Researcher: The target is a Smr/MutS family protein from the Terrabacteria group: MKKMHEDIFIKNYPTLDLHGYDRDTASLIVNEFISDNHKLQNHNLVIIHGIGSGIVRKAVYETLLANELVLEYKLHNYNLGMTIVKIK

The starting binder is this nanobody, numbered sequentially along its chain: EVQLLESGGGEVQPGGSLRLSCAASGFTSTISTDSWYRQAPGKQREWVSTISPSGSIHYAESVKGRFTISRDNAKNTLYLQMSSLRAEDTAVYYCAKRVIELLPGGWLRPRRYWGQGTLVTVKP

Predicted structure:
Amino acid sequence: MKKMHEDIFIKNYPTLDLHGYDRDTASLIVNEFISDNHKLQNHNLVIIHGIGSGIVRKAVYETLLANELVLEYKLHNYNLGMTIVKIK
Amino acid sequence: EVQLLESGGGEVQPGGSLRLSCAASGFTSTISTDSWYRQAPGKQREWVSTISPSGSIHYAESVKGRFTISRDNAKNTLYLQMSSLRAEDTAVYYCAKRVIELLPGGWLRPRRYWGQGTLVTVKP
Repeated sequence: MKKMHEDIFIKNYPTLDLHGYDRDTASLIVNEFISDNHKLQNHNLVIIHGIGSGIVRKAVYETLLANELVLEYKLHNYNLGMTIVKIK
Repeated sequence: EVQLLESGGGEVQPGGSLRLSCAASGFTSTISTDSWYRQAPGKQREWVSTISPSGSIHYAESVKGRFTISRDNAKNTLYLQMSSLRAEDTAVYYCAKRVIELLPGGWLRPRRYWGQGTLVTVKP
């Protein structure tokens, strides 16, 4: 019940789609996205990194680990190309 | 109880070398981003070098070519080999470790830990 409720709200979160970006560009864009949404007081975000070879996902996860504004993050339960991020 | 303990600081002549160590204990995960920072008297703490979980290495421009970061995961120890030391390298050096804490519901929370620091003095 709570997880289905959260899935409904995810559609309204600010979303960054990283399809077509390389590893270094993805890291830069993720940090800009987080900084911008922190300033806007948007605390729940979605990052679409795809499934593929996992290179972009790995870059996203290393970026999230390093960013001081990130509180928590989680791979979506059913869409493995998508990560939900909570920020300050 | 988690702990980071720096060692290897001391006094050295200009052009000299030192090797800093940071021993980690009490951590249950070996997946981390490990970093060195330094703080000179009267200045803000500044980043020196980082090694990512994947092993990617980065340096501040001021130390590039003179300092080498390395990590021994089996010993849970981070190193900083410092060469060609200059007076401006005088500072308290800190190690930092960011690890992932797994929370209920599959959430991942980054946590950063700091050591107490080790003093490096490069004599005039």

Modeller: All structures and outcomes here are predictions, with no experiment to confirm them.

Researcher: What happens with tryptophan in place of Ser56 and phenylalanine in place of Pro110 in the binder? Ser56 has no stable contact, while Pro110, in CDR3, rests against target Leu65 and Tyr73.

Modeller: This mutant is computed to be unfavorable. It has no reliable docked arrangement, so contacts cannot show which substitution is responsible.

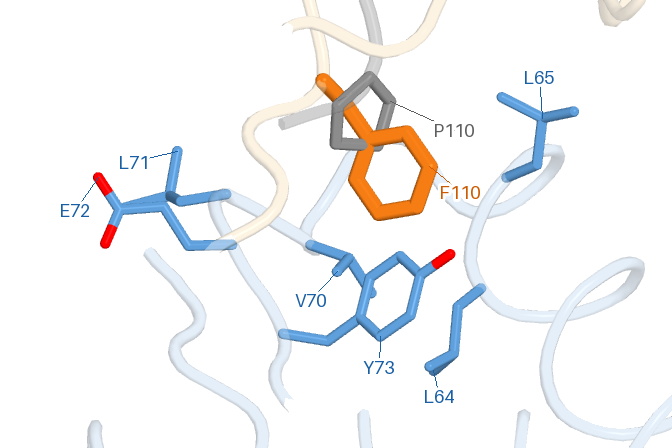
Phenylalanine (orange) in place of binder Pro110 (gray), with target residues in blue, including Leu65 and Tyr73. Only one of the repeated predictions is pictured each time, with dashes for its possible hydrogen bonds; a bond that most other predictions lack is treated as absent in the text.

Researcher: And asparagine in place of Ser52, with valine in place of Pro110? Ser52, in CDR2, only grazes target Glu62.

Modeller: The pair comes out neutral. Asn52 packs against Glu62, and Val110 keeps proline's contacts while adding a backbone hydrogen bond to target Leu71. Binder Leu103 leaves target Glu72, so gains and losses may cancel.

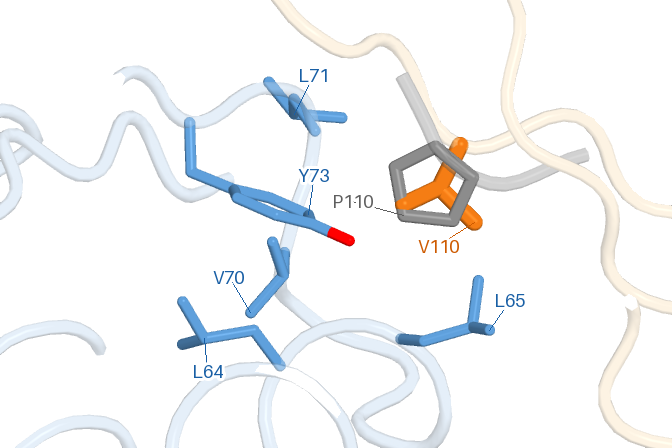
Valine in place of binder Pro110, near target Leu65, Leu71 and Tyr73.

Researcher: What about proline in place of Ile100, a CDR3 residue lying against target Leu65?

Modeller: That is computed to be strongly favorable and becomes the running best. Pro100 still touches Leu65, and binder Pro110 gains contact with target Val70. Proline restricts the backbone, so it may hold the loop in a shape that suits this surface.

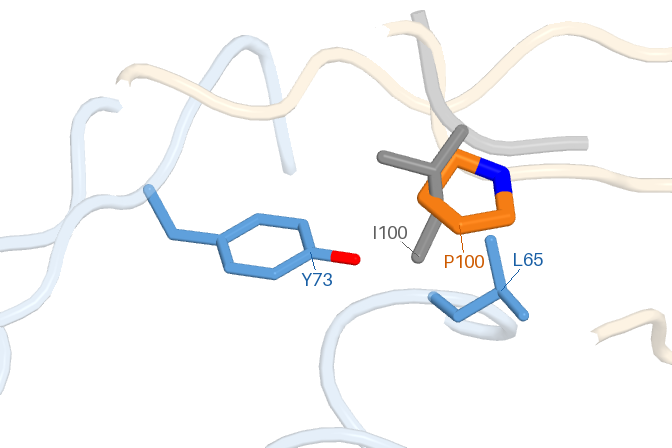
Proline in place of binder Ile100, with target Leu65 and Tyr73.

Researcher: Take aspartate in place of Ile31 and glycine in place of Leu108. Ile31, in CDR1, brushes target Leu65. Leu108, in CDR3, packs against target Tyr61 and Tyr73 and hydrogen-bonds to the latter, backbone to backbone.

Modeller: Together they are computed to be strongly unfavorable. Gly108 keeps the backbone bond but loses the packing, and Asp31 has no lasting contact. Uncovering the tyrosines is a plausible cost, though the aspartate may contribute.

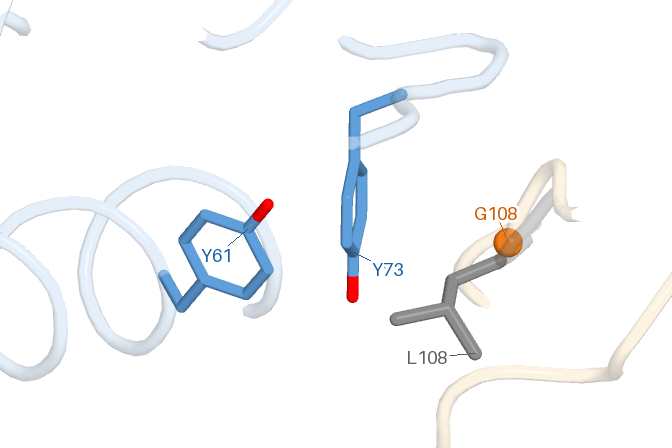
Glycine in place of binder Leu108, beside target Tyr61 and Tyr73.

Researcher: In the running best, binder Ser52 hydrogen-bonds to target Glu62. How does lysine in place of Ser52 fare?

Modeller: The prediction is essentially unchanged. Lys52 lies against Glu62 without forming a salt bridge, so the opposite charges apparently bring no net gain.

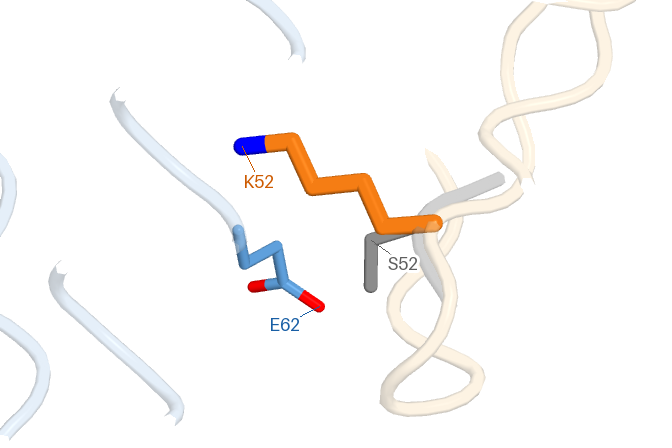
Lysine in place of binder Ser52, beside target Glu62.

Researcher: What of arginine in place of Gly106, which skims target Tyr73 and Lys74, plus histidine in place of Leu108 against the target tyrosines?

Modeller: The effect is computed to be neutral. Arg106 only brushes those same residues and target Asn77. His108 loses target Tyr61 but keeps the packing and backbone bond with Tyr73, suggesting that Tyr73 matters more.

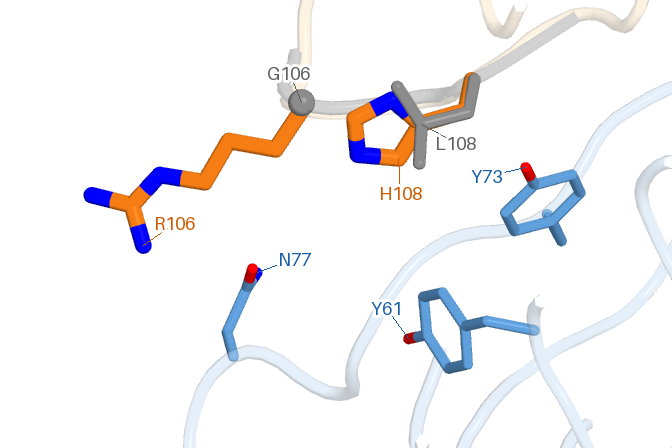
Histidine in place of binder Leu108 and arginine in place of Gly106, with target Tyr61, Tyr73 and Asn77.

Researcher: Consider histidine in place of Trp107 and lysine in place of Arg112, both in CDR3. The tryptophan covers target strand residues Glu72, Tyr73, Lys74, Ile84 and Lys86, and the arginine forms a salt bridge with target Glu68.

Modeller: This mutant is about level with the running best. His107 touches only Glu72 and Lys74, hydrogen-bonding to the former, and Lys112 preserves the bridge. Binder Ile31 and Pro53 gain packing on the target helix, while binder Ser54 loses its hydrogen bonds and Arg98 its packing there. These shifts may offset one another.

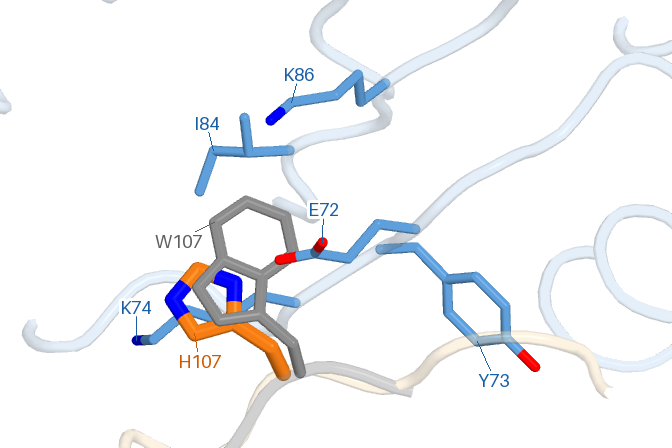
Histidine in place of binder Trp107, with target Glu72, Tyr73, Lys74, Ile84 and Lys86.

Researcher: And alanine in place of Gly105, with threonine in place of Gly106? The Gly105 backbone hydrogen-bonds to target Lys74, which Gly106 hardly reaches.

Modeller: No real change is computed. Ala105 keeps the backbone bond and Thr106 adds a hydrogen bond to Lys74, perhaps worth little because water competes for such partners.

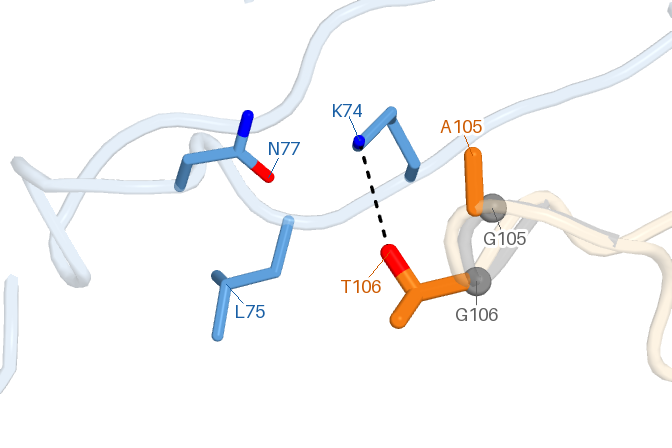
Threonine in place of binder Gly106 and alanine in place of Gly105, near target Lys74, Leu75 and Asn77.

Researcher: What does phenylalanine in place of Pro100 do, where proline meets target Leu65?

Modeller: It is computed to be neutral. The ring reaches target Leu64 and Tyr73 as well as Leu65. Binder Ile31 and Pro53 again gain helix contacts, while Ser54's bonds and Arg98's packing go. Broader packing may make up for proline's lost rigidity.

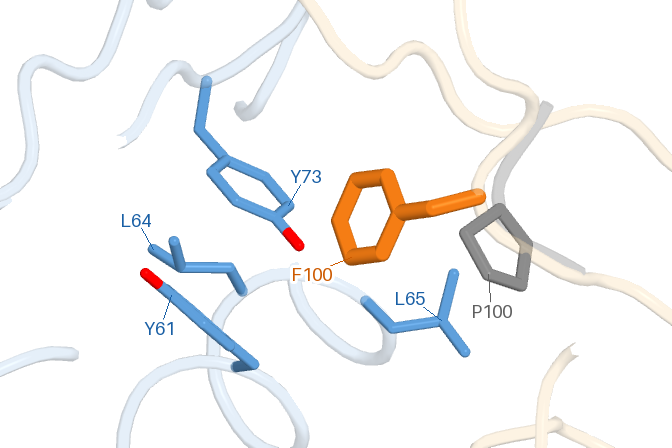
Phenylalanine in place of binder Pro100, with target Tyr61, Leu64, Leu65 and Tyr73.

Researcher: How about valine in place of Thr33 and threonine in place of Ile57? Thr33, in CDR1, lightly touches target Leu65, and Ile57, in CDR2, has no consistent contact.

Modeller: Computed to be favorable, this pair joins Pro100 in the running best. Val33 packs against target Leu65 and Ala66, although binder Ser54 loses its bonds and Pro110 leaves target Val70. A nonpolar side chain plausibly suits that helix patch. Thr57 still has no steady partner, but its share cannot be separated.

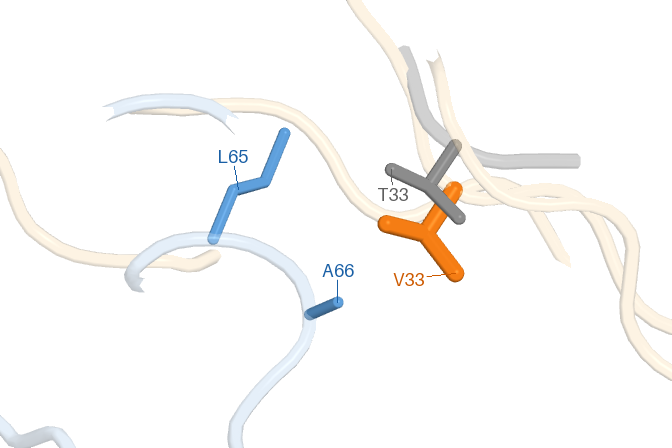
Valine in place of binder Thr33, beside target Leu65 and Ala66.

Researcher: What about leucine in place of Ser52 and glutamine in place of Gly106? Ser52 now lacks a stable contact, and Gly106 still skims target Tyr73 and Lys74.

Modeller: The mutant is computed to be favorable, and both substitutions carry forward. Leu52 rests on target Glu62, binder Ser54 regains its hydrogen bonds to that residue, and Gln106 remains marginal. Leucine may help seat CDR2, but neither substitution is isolated, and asparagine and lysine reach Glu62 without evident benefit.

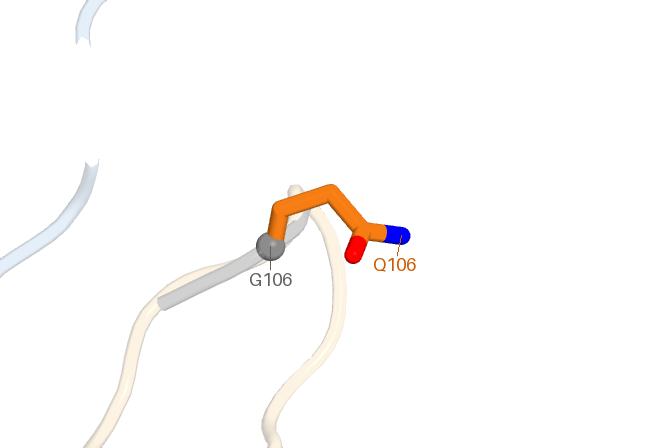
Glutamine in place of binder Gly106, with no target residue near enough to draw.

Researcher: And tyrosine in place of Pro53, which sits against target Glu62?

Modeller: That substitution is computed to be unfavorable. Tyr53 packs against target Lys58 instead, with a backbone hydrogen bond to Glu62. Proline's compact ring may fit the helix better.

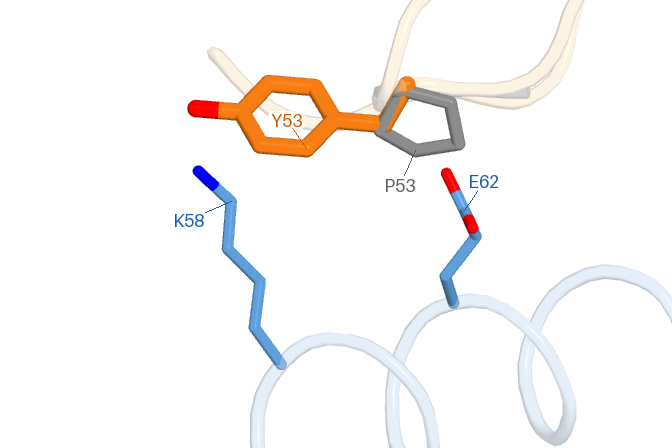
Tyrosine in place of binder Pro53, with target Lys58 and Glu62.

Researcher: Suppose there is tyrosine in place of Trp107, over the target strands, and tryptophan in place of Pro110, against target Leu65 and Tyr73?

Modeller: The result is computed to be highly unfavorable, and the binder cannot be placed with confidence. Since position 107 tolerates histidine, crowding at 110 is the likelier cause, though unproven.

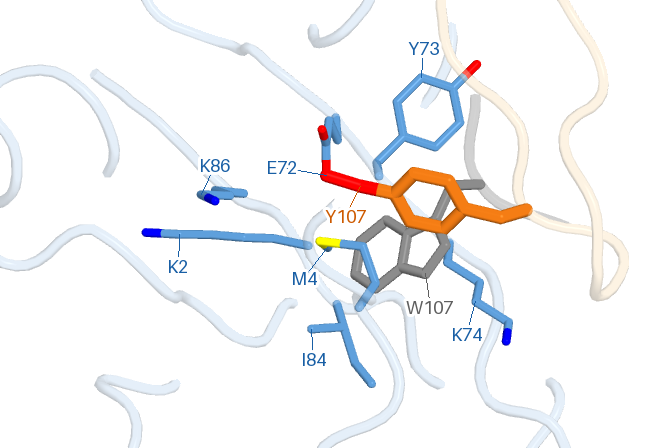
Tyrosine in place of binder Trp107, with target residues including Glu72, Lys74, Ile84 and Lys86.

Researcher: What about lysine in place of Pro53, at target Glu62, with tyrosine in place of Pro110, at target Leu65 and Tyr73?

Modeller: This too is computed to be strongly unfavorable, with no dependable pose to inspect. Every mutant with an aromatic residue at 110 fares worse, which hints at limited room, but each carries another substitution.

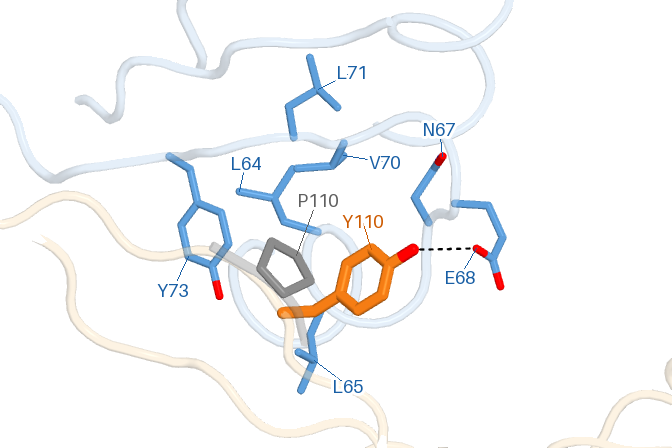
Tyrosine in place of binder Pro110, with target residues including Leu65, Val70 and Tyr73.

Researcher: How do phenylalanine in place of Leu52 and glycine in place of Pro100 fare? The old residues meet target Glu62 and Leu65, respectively.

Modeller: They are computed to be unfavorable by a wide margin. Phe52 shifts to target Ala66, and Gly100 scarcely reaches Leu65. Glycine offers neither rigidity nor bulk, which could explain the loss, although Phe52 may share the blame.

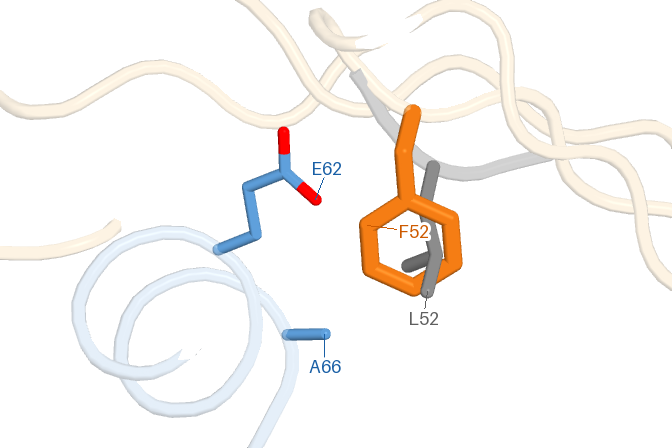
Phenylalanine in place of binder Leu52, near target Glu62 and Ala66.

Researcher: And tyrosine in place of Val33, which lies on target Leu65 and Ala66?

Modeller: On its own, it is computed to be strongly unfavorable. Tyr33 keeps that packing and hydrogen-bonds to the backbone of target Glu62, and binder Pro110 regains target Val70. However, binder Leu52 and Ser54 lose their hold on Glu62, so the large ring probably displaces CDR2.

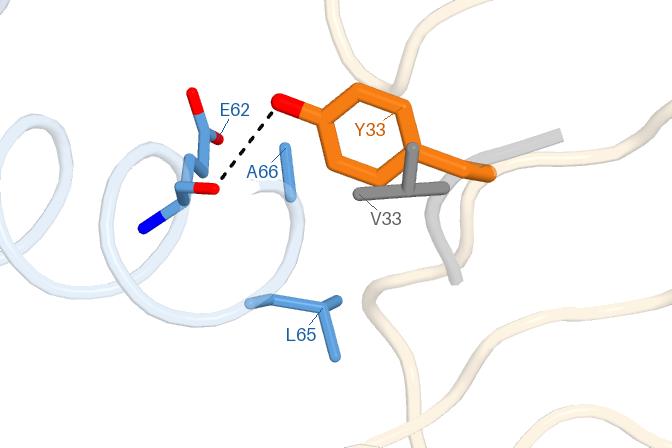
Tyrosine in place of binder Val33, with target Glu62, Leu65 and Ala66.

Researcher: What follows from glutamate in place of Gly105, bonded to target Lys74, and valine in place of Leu108, against target Tyr61 and Tyr73?

Modeller: The pair is computed to be neutral. Both backbone hydrogen bonds persist, and Val108 keeps Tyr73 while losing Tyr61. As with histidine, covering Tyr73 seems sufficient.

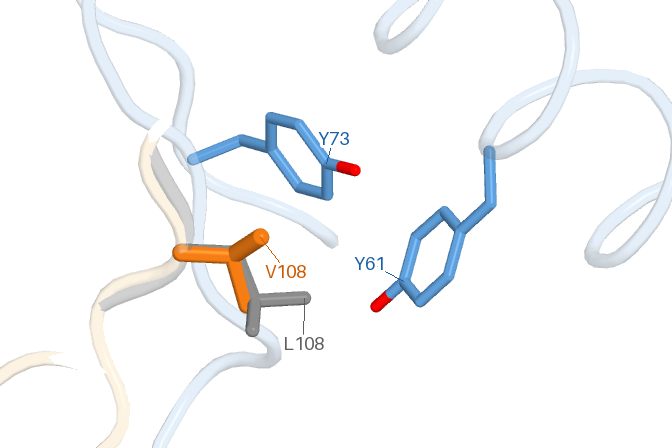
Valine in place of binder Leu108, beside target Tyr61 and Tyr73.

Researcher: Which design is best overall?

Modeller: The one carrying Val33, Leu52, Thr57, Pro100 and Gln106, which is computed to be far more favorable than the start and has a confidently predicted interface: EVQLLESGGGEVQPGGSLRLSCAASGFTSTISVDSWYRQAPGKQREWVSTILPSGSTHYAESVKGRFTISRDNAKNTLYLQMSSLRAEDTAVYYCAKRVPELLPGQWLRPRRYWGQGTLVTVKP

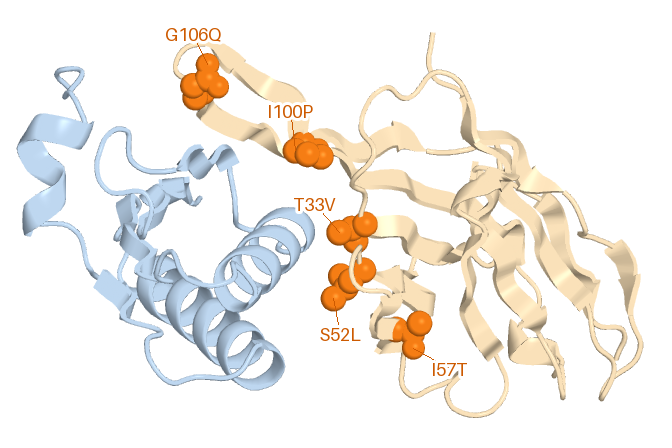
The whole final complex, with the target pale blue, the binder pale orange and side chains that differ from the start as orange spheres.

Researcher: What does this target want from a binder?

Modeller: The predictions favor a CDR3 that pairs its backbone with target Tyr73 and covers target Leu65 and Tyr73. That means proline or phenylalanine at binder position 100, a side chain that reaches Tyr73 at 108, and compact proline or valine at 110. Binder Trp107 spans the strands, though histidine is tolerated. Positive charges meet the acidic residues, with binder Arg98 and Arg112 at target Glu68 and binder Arg109 at target Glu72.

Along the target helix, the favored binder has a small nonpolar residue at 33, with Leu52, Pro53 and Ser54 around target Glu62. Binder positions 105 and 106 accept varied side chains. The predictions argue against tyrosine at 33 or 53 and, less certainly because the substitutions come paired, against glycine at 100 or 108 and aromatic rings at 110.